# Shaping a nanobody interface against a DNA methyltransferase

The target is a class I SAM-dependent DNA methyltransferase from Gammaproteobacteria, or possibly one domain of it: MPEKTWGDYAESWDSNDAAIDYAQHAFESLAPLLAAIDDGTARVLDFGCGTGLLTEKLSPRVGTIFALDPSEKMIAVLEAKQLANVETITSLLSPDLISTNARLHNRFDLIVASSALAFVPDYPHTVHLLASLLKDNGYLVQWDWLLEDGDTGPGFTEAELHTSFELAQLTDIQVTRPFSMQMEGTRLPVVMAVGINRR

The starting binder is a nanobody (VHH) of 117 residues: EVQLVESGGGLVQPGGSLTLSCAASGFDLSFAVTAWYRQAPGKKRELVAYIFFAMDKAYMKSVKGRFTISRDNAKNSVYLQMNSLRAEDTAVYYCAAHERWTNETYWGQGTLVTVSS

Computed backbone of the complex, before any changes:
């Protein structure tokens, strides 16, 4: 029996217009923050990087990116892009991975999670782990679909994002709606959460 | 436990239409890539179409323009609208759900589509 994998569509995903547009809009919404941390040397974690549509936009603007995704097939597509300052980690994020992988011991100036955190089994715990990986004054940035009260599925209300960032002891928390996607005649807003580690 | 149940298969004339349905229980399909696969007798199973969350759809080239995948979150169901059917579309059609984070894949038991005059 097969198998498992996102790999059956990974190449199609990387060339999909909606996925490309999402990554472009996410990158554009990040531009003010990149300017604020601008020295070209930032150490970045791309959590749930997929095929690297956002990774490849960040690569020219930062020092090093560590791109984490559990899918071998998604990671293979990203690796084929040959981005010189990107190192890949094919794994789930866990306390065990953090304790055993030296690349995660040297904390990050910026952690981005684009359309990834809605899928983790324990969102508040994962936010806590990601926050623990930030350098002093490091940023956590998340984009996901905006959910309204009563809605179900992958996504978050603004209150859920704010509360979880707060519980992870992030500060200066901003939750905004930087763009929407147009999908089959329906406008789907994207929510963006930014928090700072001031510990 | 997770179950995916396909329905809507049957016998149809070339040029005709069918709508396949896949109802899930024990798992919310909106958290997965939901796909339709098909397997003709003596052939390998092949991907037909998928929908990722609410954002993305893709189709194999031979069905693009004729087949449409869609999802109804309230019914936890995914559909495949098949138009302009051809004899080579004859196959058992399977629904699959691929969890984003765990890489688990769940399969239905299949529904037979026969395109014959």
């Amino acid at each position: 029996m097969p198998e498992k994998t996102w790999g059956d569509y990974a190449e199609s995903w990387d060339s999909n217009d909606a996925a490309i547009d999402y990554a472009q809009h996410a990158f554009e919404s990040l531009a003010p923050l990149l300017a604020a941390i601008d020295d070209g040397t930032a150490r970045v974690l791309d959590f749930g990087c997929g095929t690297g549509l956002l990774t490849e936009k960040l690569s020219p603007r930062v020092g090093t990116i560590f791109a984490l995704d559990p899918s071998e097939k998604m990671i293979a597509v990203l690796e084929a892009k040959q981005l010189a300052n990107v190192e890949t980690i094919t794994s789930l994020l866990s306390p065990d991975l953090i304790s055993t992988n030296a690349r995660l011991h040297n904390r990050f100036d910026l952690i981005v999670a684009s359309s990834a955190l809605a899928f983790v089994p324990d969102y508040p715990h994962t936010v806590h782990l990601l926050a623990s990986l930030l350098k002093d004054n490091g940023y956590l940035v998340q984009w996901d679909w905006l959910l309204e009260d009563g809605d179900t599925g992958p996504g978050f209300t603004e209150a859920e994002l704010h509360t979880s960032f707060e519980l992870a002891q992030l500060t200066d928390i901003q939750v905004t709606r930087p763009f929407s996607m147009q999908m089959e005649g329906t406008r789907l807003p994207v929510v963006m959460a930014v928090g700072i580690n001031r510990r | 436990e997770v179950q995916l149940v396909e329905s809507g298969g049957g016998l149809v004339q070339p040029g005709g239409s069918l709508t396949l349905s896949c109802a899930a229980s024990g798992f919310d399909l909106s958290f997965a890539v939901t796909a339709w696969y098909r397997q003709a007798p003596g052939k390998k199973r092949e991907l037909v179409a998928y929908i990722f969350f609410a954002m993305d759809k893709a189709y194999m080239k031979s069905v693009k323009g004729r087949f449409t995948i869609s999802r109804d979150n309230a019914k936890n169901s995914v559909y495949l609208q098949m138009n302009s059917l051809r004899a080579e579309d004859t196959a058992v059609y399977y629904c699959a759900a691929h969890e984003r984070w765990t890489n688990e894949t769940y399969w239905g038991q299949g529904t037979l589509v026969t395109v014959s005059s």

Both chains are numbered sequentially, without an antibody numbering scheme. Every structure here is computed, and every verdict on binding is a prediction from the modelled interface, not a measurement.

The site has three neighbouring parts. The target's N-terminal stretch, including W6, D8, Y9, W13 and N16, meets the binder's framework and loops. A pocket lined by target F47, G48, P70, F119 and V120, with the acidic D69 beside it, receives CDR3. A largely nonpolar surface around target W145, P154 and M183 faces CDR1 and CDR2.

Each step mutates the incumbent, the best design so far, and is judged against it.

## CDR3 and the pocket beside target D69

Step 1 makes S30→V/R100→Y, and predicted binding falls below the incumbent's. In the starting design, binder S30 only grazes target G153 and P154, while binder R100 lies against target W6 and F119 and forms a salt bridge with D69. The variant yields no reliable pose. Tyrosine cannot supply arginine's positive charge, a plausible cost, but this step does not separate the two mutations.

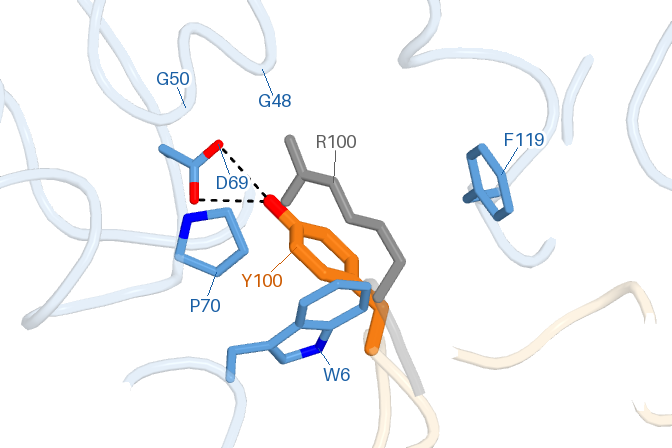
Binder R100→Y near target W6, D69, P70 and F119, with the old side chain in gray, the new one in orange and target residues in blue. Throughout, dashed lines are the polar contacts of just the one model drawn; the discussion ignores those that don't recur across predictions.

In step 2, the complex bearing W101→I is likely far looser than the incumbent's. Binder W101 spans the pocket, touching target F47, G48, P70, L92, V120 and P121. The isoleucine variant cannot be placed with confidence. Its short side chain, branched next to the backbone, may lack the reach for this pocket despite being hydrophobic.

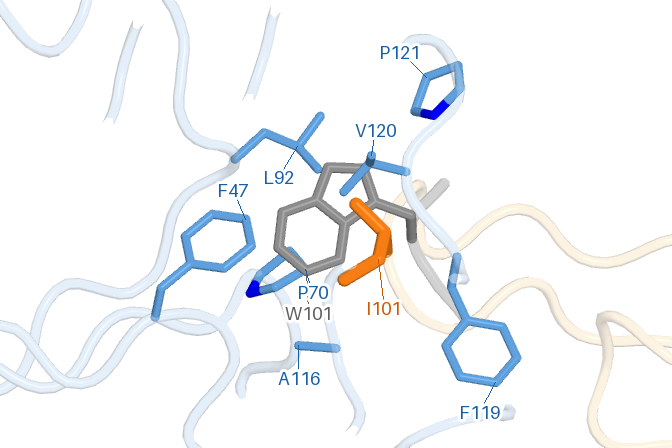
Binder W101→I among target F47, P70, L92, V120 and P121.

The mutation in step 3, R100→H, is likely neutral for binding. Histidine replaces the salt bridge with hydrogen bonds to target D69 and W6, and rests against W6 and P70. Elsewhere, binder F53 gains contact with target F119, while binder W101 leaves target L92 and binder N103 loses its hydrogen bond to the target's P70 backbone. A polar link to D69 may thus stand in for the charge pair. A tie leaves the incumbent in place.

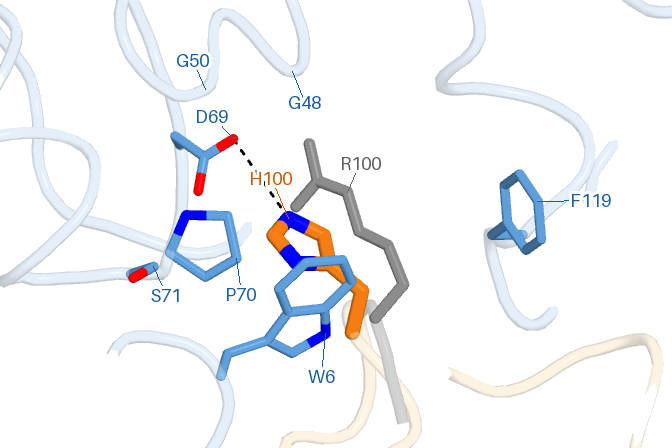
Binder R100→H beside target W6, D69, P70 and F119.

Step 4 tries R100→I, which the prediction places below the incumbent. No dependable pose emerges, but isoleucine's side chain can offer target D69 neither a charge nor a hydrogen bond. Set beside histidine, this suggests that binder position 100 needs a polar group able to reach the aspartate.

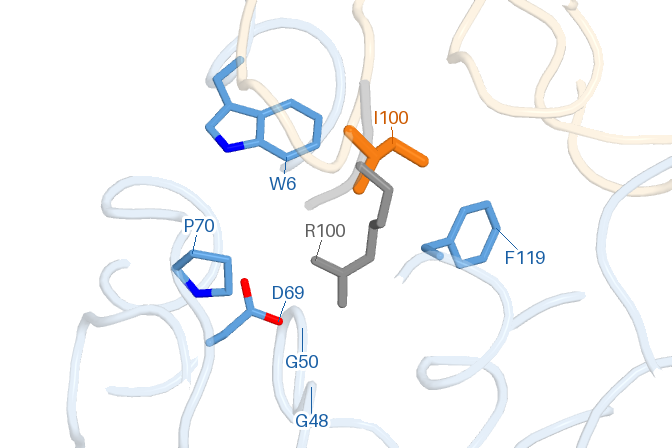
Binder R100→I beside target W6, D69, P70 and F119.

With R100→V/W101→Y in step 5, the complex is likely looser. Binder V100 touches target F119 but gives up W6 and D69. Binder Y101 meets target L92, F119, V120 and P121, yet misses F47, G48 and P70. In CDR2, binder F52 also loses target W6, and D56 its hydrogen bond to target N16. Either the abandoned aspartate or the partly vacated pocket could account for the result.

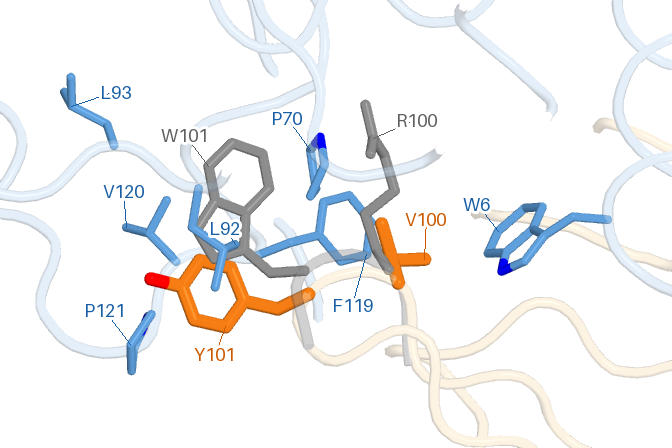
Binder R100→V/W101→Y with target W6, P70, L92, F119, V120 and P121.

## CDR2 at target M183

Step 6 introduces M55→D, which is likely detrimental to binding. Binder M55 lies against target M183, a pairing of flexible, nonpolar side chains. The variant's pose is uncertain, but aspartate is shorter and charged, and stripping water from it against a hydrophobic surface would probably be costly.

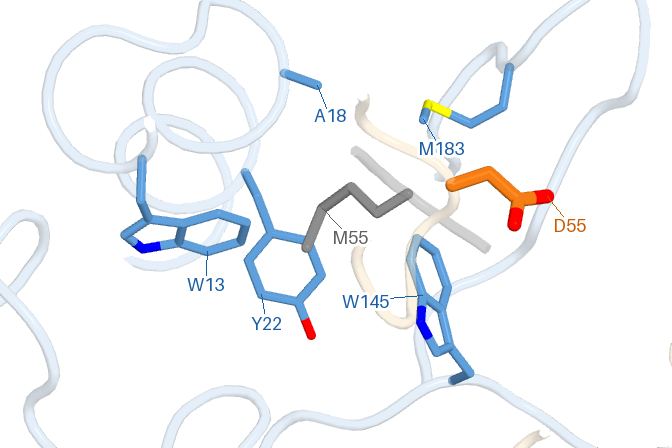
Binder M55→D, laid onto the earlier design's pose, near target W13, Y22, W145 and M183.

## The base of CDR3 and the target's N-terminal stretch

In step 7, modelling places S30→V/H98→M level with the incumbent. Both mutations turn glancing contacts into packing: binder V30 against target G153 and P154, and binder M98 against target T5 and W6. Binder Y37 also reaches T5, but binder F52 loses target W6 and W13, so gains and losses may cancel. The tolerance of V30 here points to Y100 as the likelier culprit in step 1.

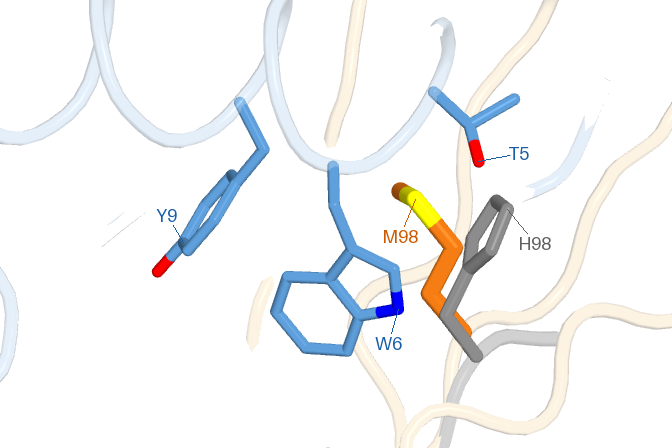
Binder H98→M beside target T5, W6 and Y9.

The complex bearing H98→D, in step 8, is likely no tighter or looser than the incumbent's. Where histidine only brushes the target, aspartate hydrogen-bonds to T5 and Y9 and sits against both, as well as W6. Binder Y37, N103 and T105 gain contacts around target K4 and T5. However, the salt bridge from binder K57 to target E184 disappears, as does the bond from binder N103 to target P70. The interface seems rearranged without net benefit, and the starting design remains the incumbent.

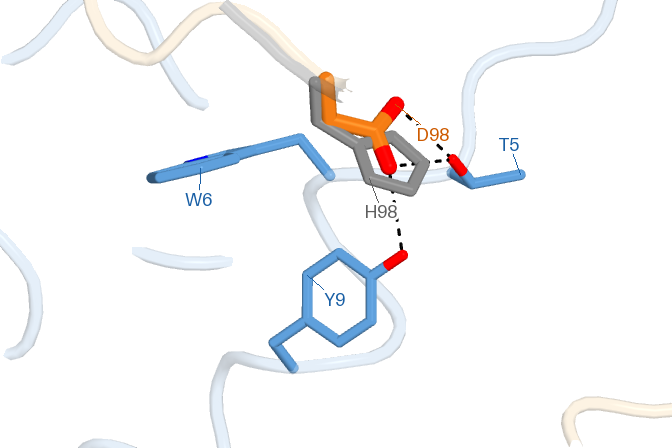
Binder H98→D beside target T5, W6 and Y9.

## The pocket and its surroundings

Step 9 combines F53→G/R100→P/W101→M, a set that likely harms binding. It removes the binder ring resting on target W145 and P154, removes the partner of target D69, and changes the pocket residue. Glycine and proline may also alter loop shape, one by freeing the backbone and the other by restricting it. With no trustworthy pose and three simultaneous changes, the blame cannot be assigned.

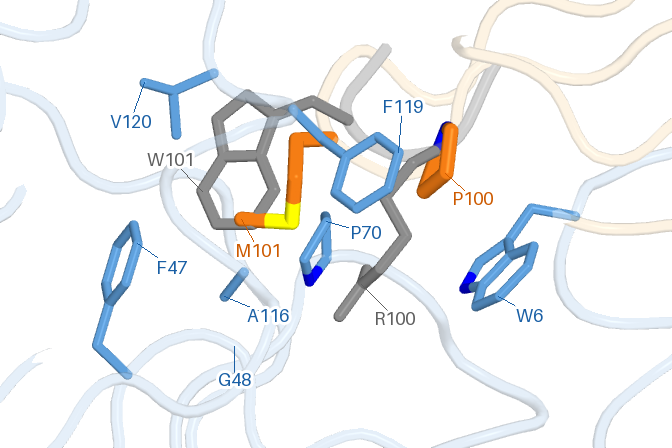
Binder R100→P/W101→M with target W6, F47, P70, A116, F119 and V120.

Step 10 makes W101→M/T105→E, and predicted binding rises far above the incumbent's. Binder M101 keeps target F47, G48, P70 and V120, and exchanges L92 and P121 for A116 and F119. Long, unbranched and flexible, methionine may follow the pocket's contours better than a rigid ring or isoleucine can. Binder E105 lies against target K4 and W6 and hydrogen-bonds to W6, where threonine only skimmed E3 to T5.

Elsewhere, binder Y50, K57 and R100 gain contacts with target W13, N16 and M74 respectively, while binder V33 and F52 lose target W6 and binder Y37 loses its hydrogen bond to target D8. This step alone cannot divide the credit, and both mutations pass into the new incumbent.

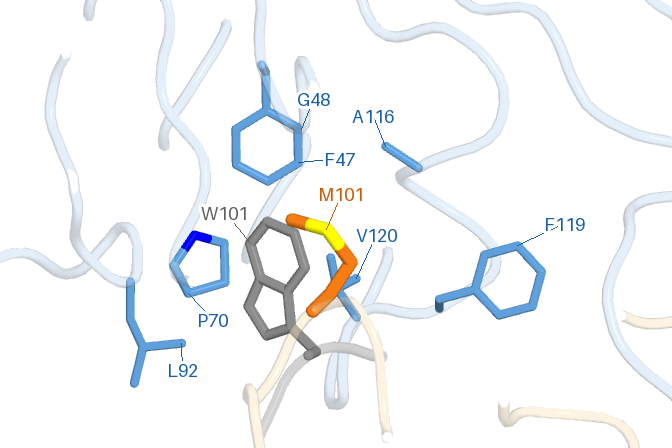
Binder W101→M among target F47, G48, P70, A116, F119 and V120.

In step 11, the complex with F31→M/H98→N/R100→K is likely looser than the new incumbent's. Binder M31 keeps target G153 and P154 but loses F119, and binder N98 touches target W6 as histidine does. Binder K100 leaves target D69 and M74 for W6, F119 and a hydrogen bond to the S115 backbone. Binder L47, Y50 and K57 also shed contacts. No single cause is isolated, but in this model keeping the positive charge does not keep the salt bridge.

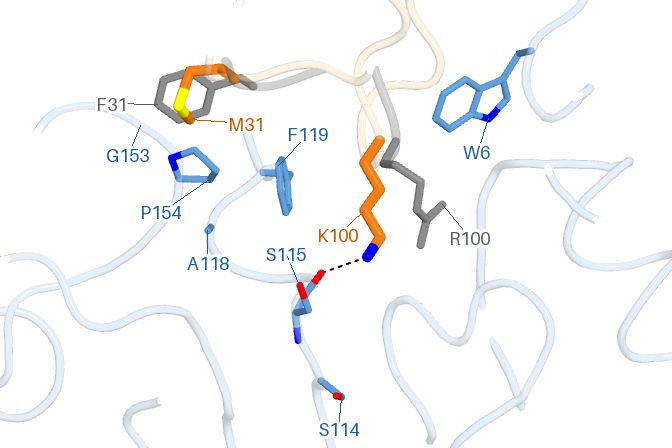
Binder F31→M/R100→K with target W6, S115, F119, G153 and P154.

The reversion M101→W in step 12 is likely detrimental to binding. Tryptophan regains target L92 but loses A116. Binder V33, A35 and Y37 gain contacts along the target's N-terminal stretch, whereas binder Y50, F52 and F53 part from target W13, F119 and W145 respectively. The bulky ring may shift the binder at the expense of CDR2. Because E105 stays, this comparison isolates a predicted benefit of M101, which is retained.

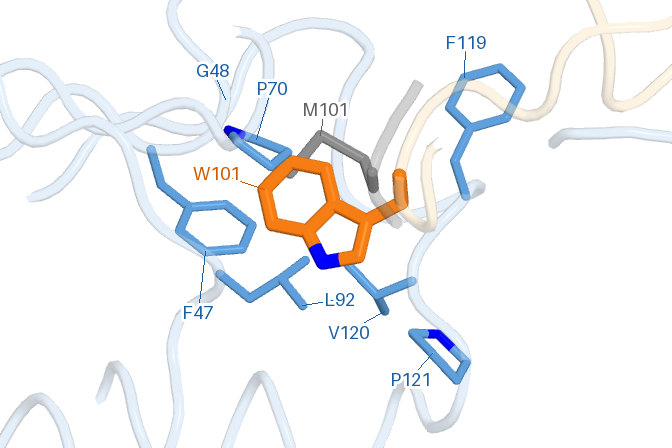
Binder M101→W among target F47, G48, P70, L92, F119 and V120.

## From target W145 across to Y9

In step 13, the prediction places A54→P above the incumbent. Binder A54, in CDR2, scarcely reaches target L188, whereas the proline ring settles against W145, M183 and L188. The added nonpolar surface suits this hydrophobic patch, and proline's restricted backbone may also steady the loop. P54 is carried forward.

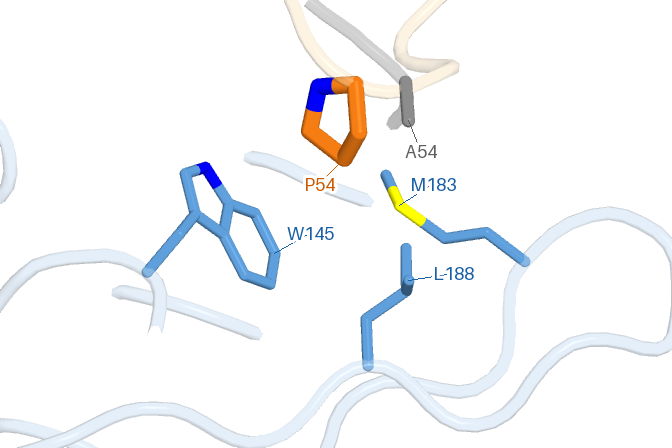
Binder A54→P beside target W145, M183 and L188.

With H98→V in step 14, the complex is likely looser. In the current incumbent, binder H98 both touches and hydrogen-bonds to target Y9, while valine touches W6 instead. Binder F31, Y37 and R100 gain contacts, but binder Y50 loses target W13, and both Y50 and K57 lose hydrogen bonds to target N16. The missing bond to Y9 may not be the whole explanation, since methionine is tolerated in the earlier background of step 7. Valine's branched shape may also fit poorly. H98 stays.

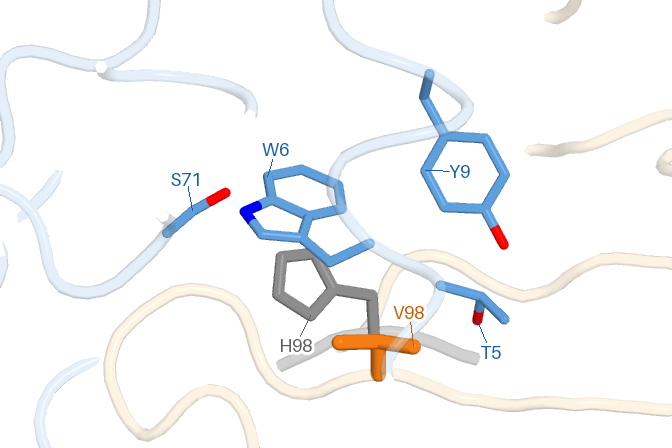
Binder H98→V with target T5, W6, Y9 and S71.

Step 15 brings A35→M/D56→F/K57→I, which is likely beneficial for binding. Binder M35 reaches target Y9, where alanine makes no lasting contact. Binder F56 trades aspartate's hydrogen bond to target N16 for packing against W13, A18, A19, Y22 and W145, an aromatic and nonpolar cluster well suited to a phenyl ring. Binder I57 gives up the salt bridge to target E184 but keeps its backbone hydrogen bond to N16.

Around them, binder L47 moves from target D8 to W6, adding a bond between the backbones. Binder M55 replaces F53 against target W145, and binder Y50 loses its packing against target S12. Broader hydrophobic contact plausibly outweighs the lost polar links, although no mutation is tested alone. All three are kept.

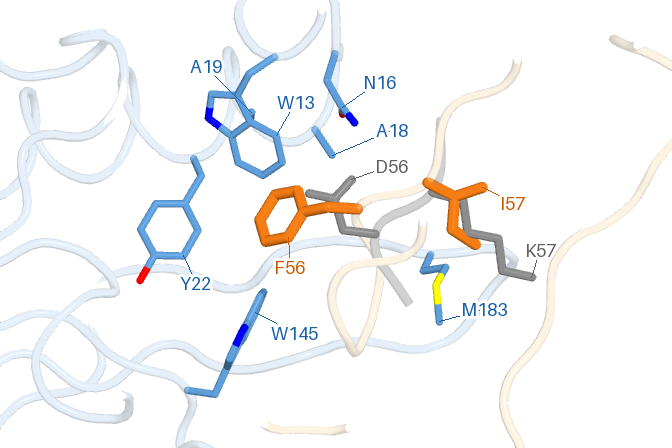
Binder D56→F/K57→I with target W13, N16, A18, A19, Y22 and W145.

## The interface as a whole

The best design carries A35→M/A54→P/D56→F/K57→I/W101→M/T105→E. Its interface is modelled with confidence, and it is predicted to bind far better than the starting design.

Its sequence is: EVQLVESGGGLVQPGGSLTLSCAASGFDLSFAVTMWYRQAPGKKRELVAYIFFPMFIAYMKSVKGRFTISRDNAKNSVYLQMNSLRAEDTAVYYCAAHERMTNEEYWGQGTLVTVSS

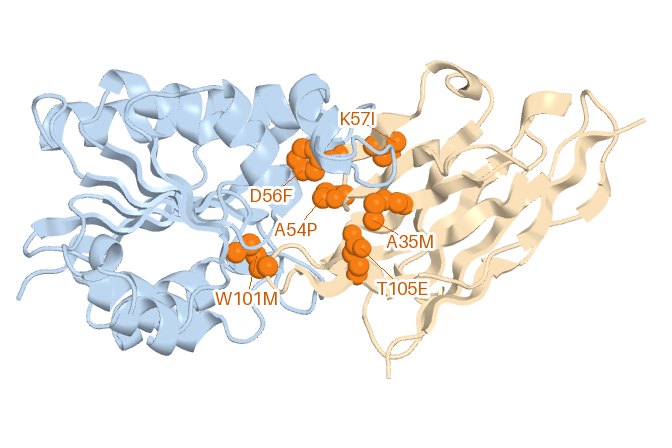
The whole final complex, with the target in pale blue, the binder in pale orange and the side chains that differ from the start as orange spheres.

In CDR3, the predictions favor a flexible hydrophobic side chain at binder position 101, with methionine ahead of tryptophan and isoleucine far behind. At position 100 they favor a polar partner for target D69: arginine, or histidine in the starting background. Binder H98 meets target Y9, and no replacement tried improves on it. The contribution of binder E105 is unresolved, since it is never tested alone and ends up near the like charge of target D8.

In CDR2, they favor a continuous nonpolar face, with proline at 54, methionine at 55 and, as part of a combined change, phenylalanine at 56. Together these cover target W13, Y22, W145, M183 and L188. Binder F31, Y50, F52 and F53 add aromatic packing, while V33, M35 and L47 gather around target Y9.

The predictions disfavor aspartate at binder position 55, short branched side chains at 98, 100 and 101, and changes that leave target D69 without a partner. New contacts alone do not assure a predicted gain, particularly when established ones are lost elsewhere.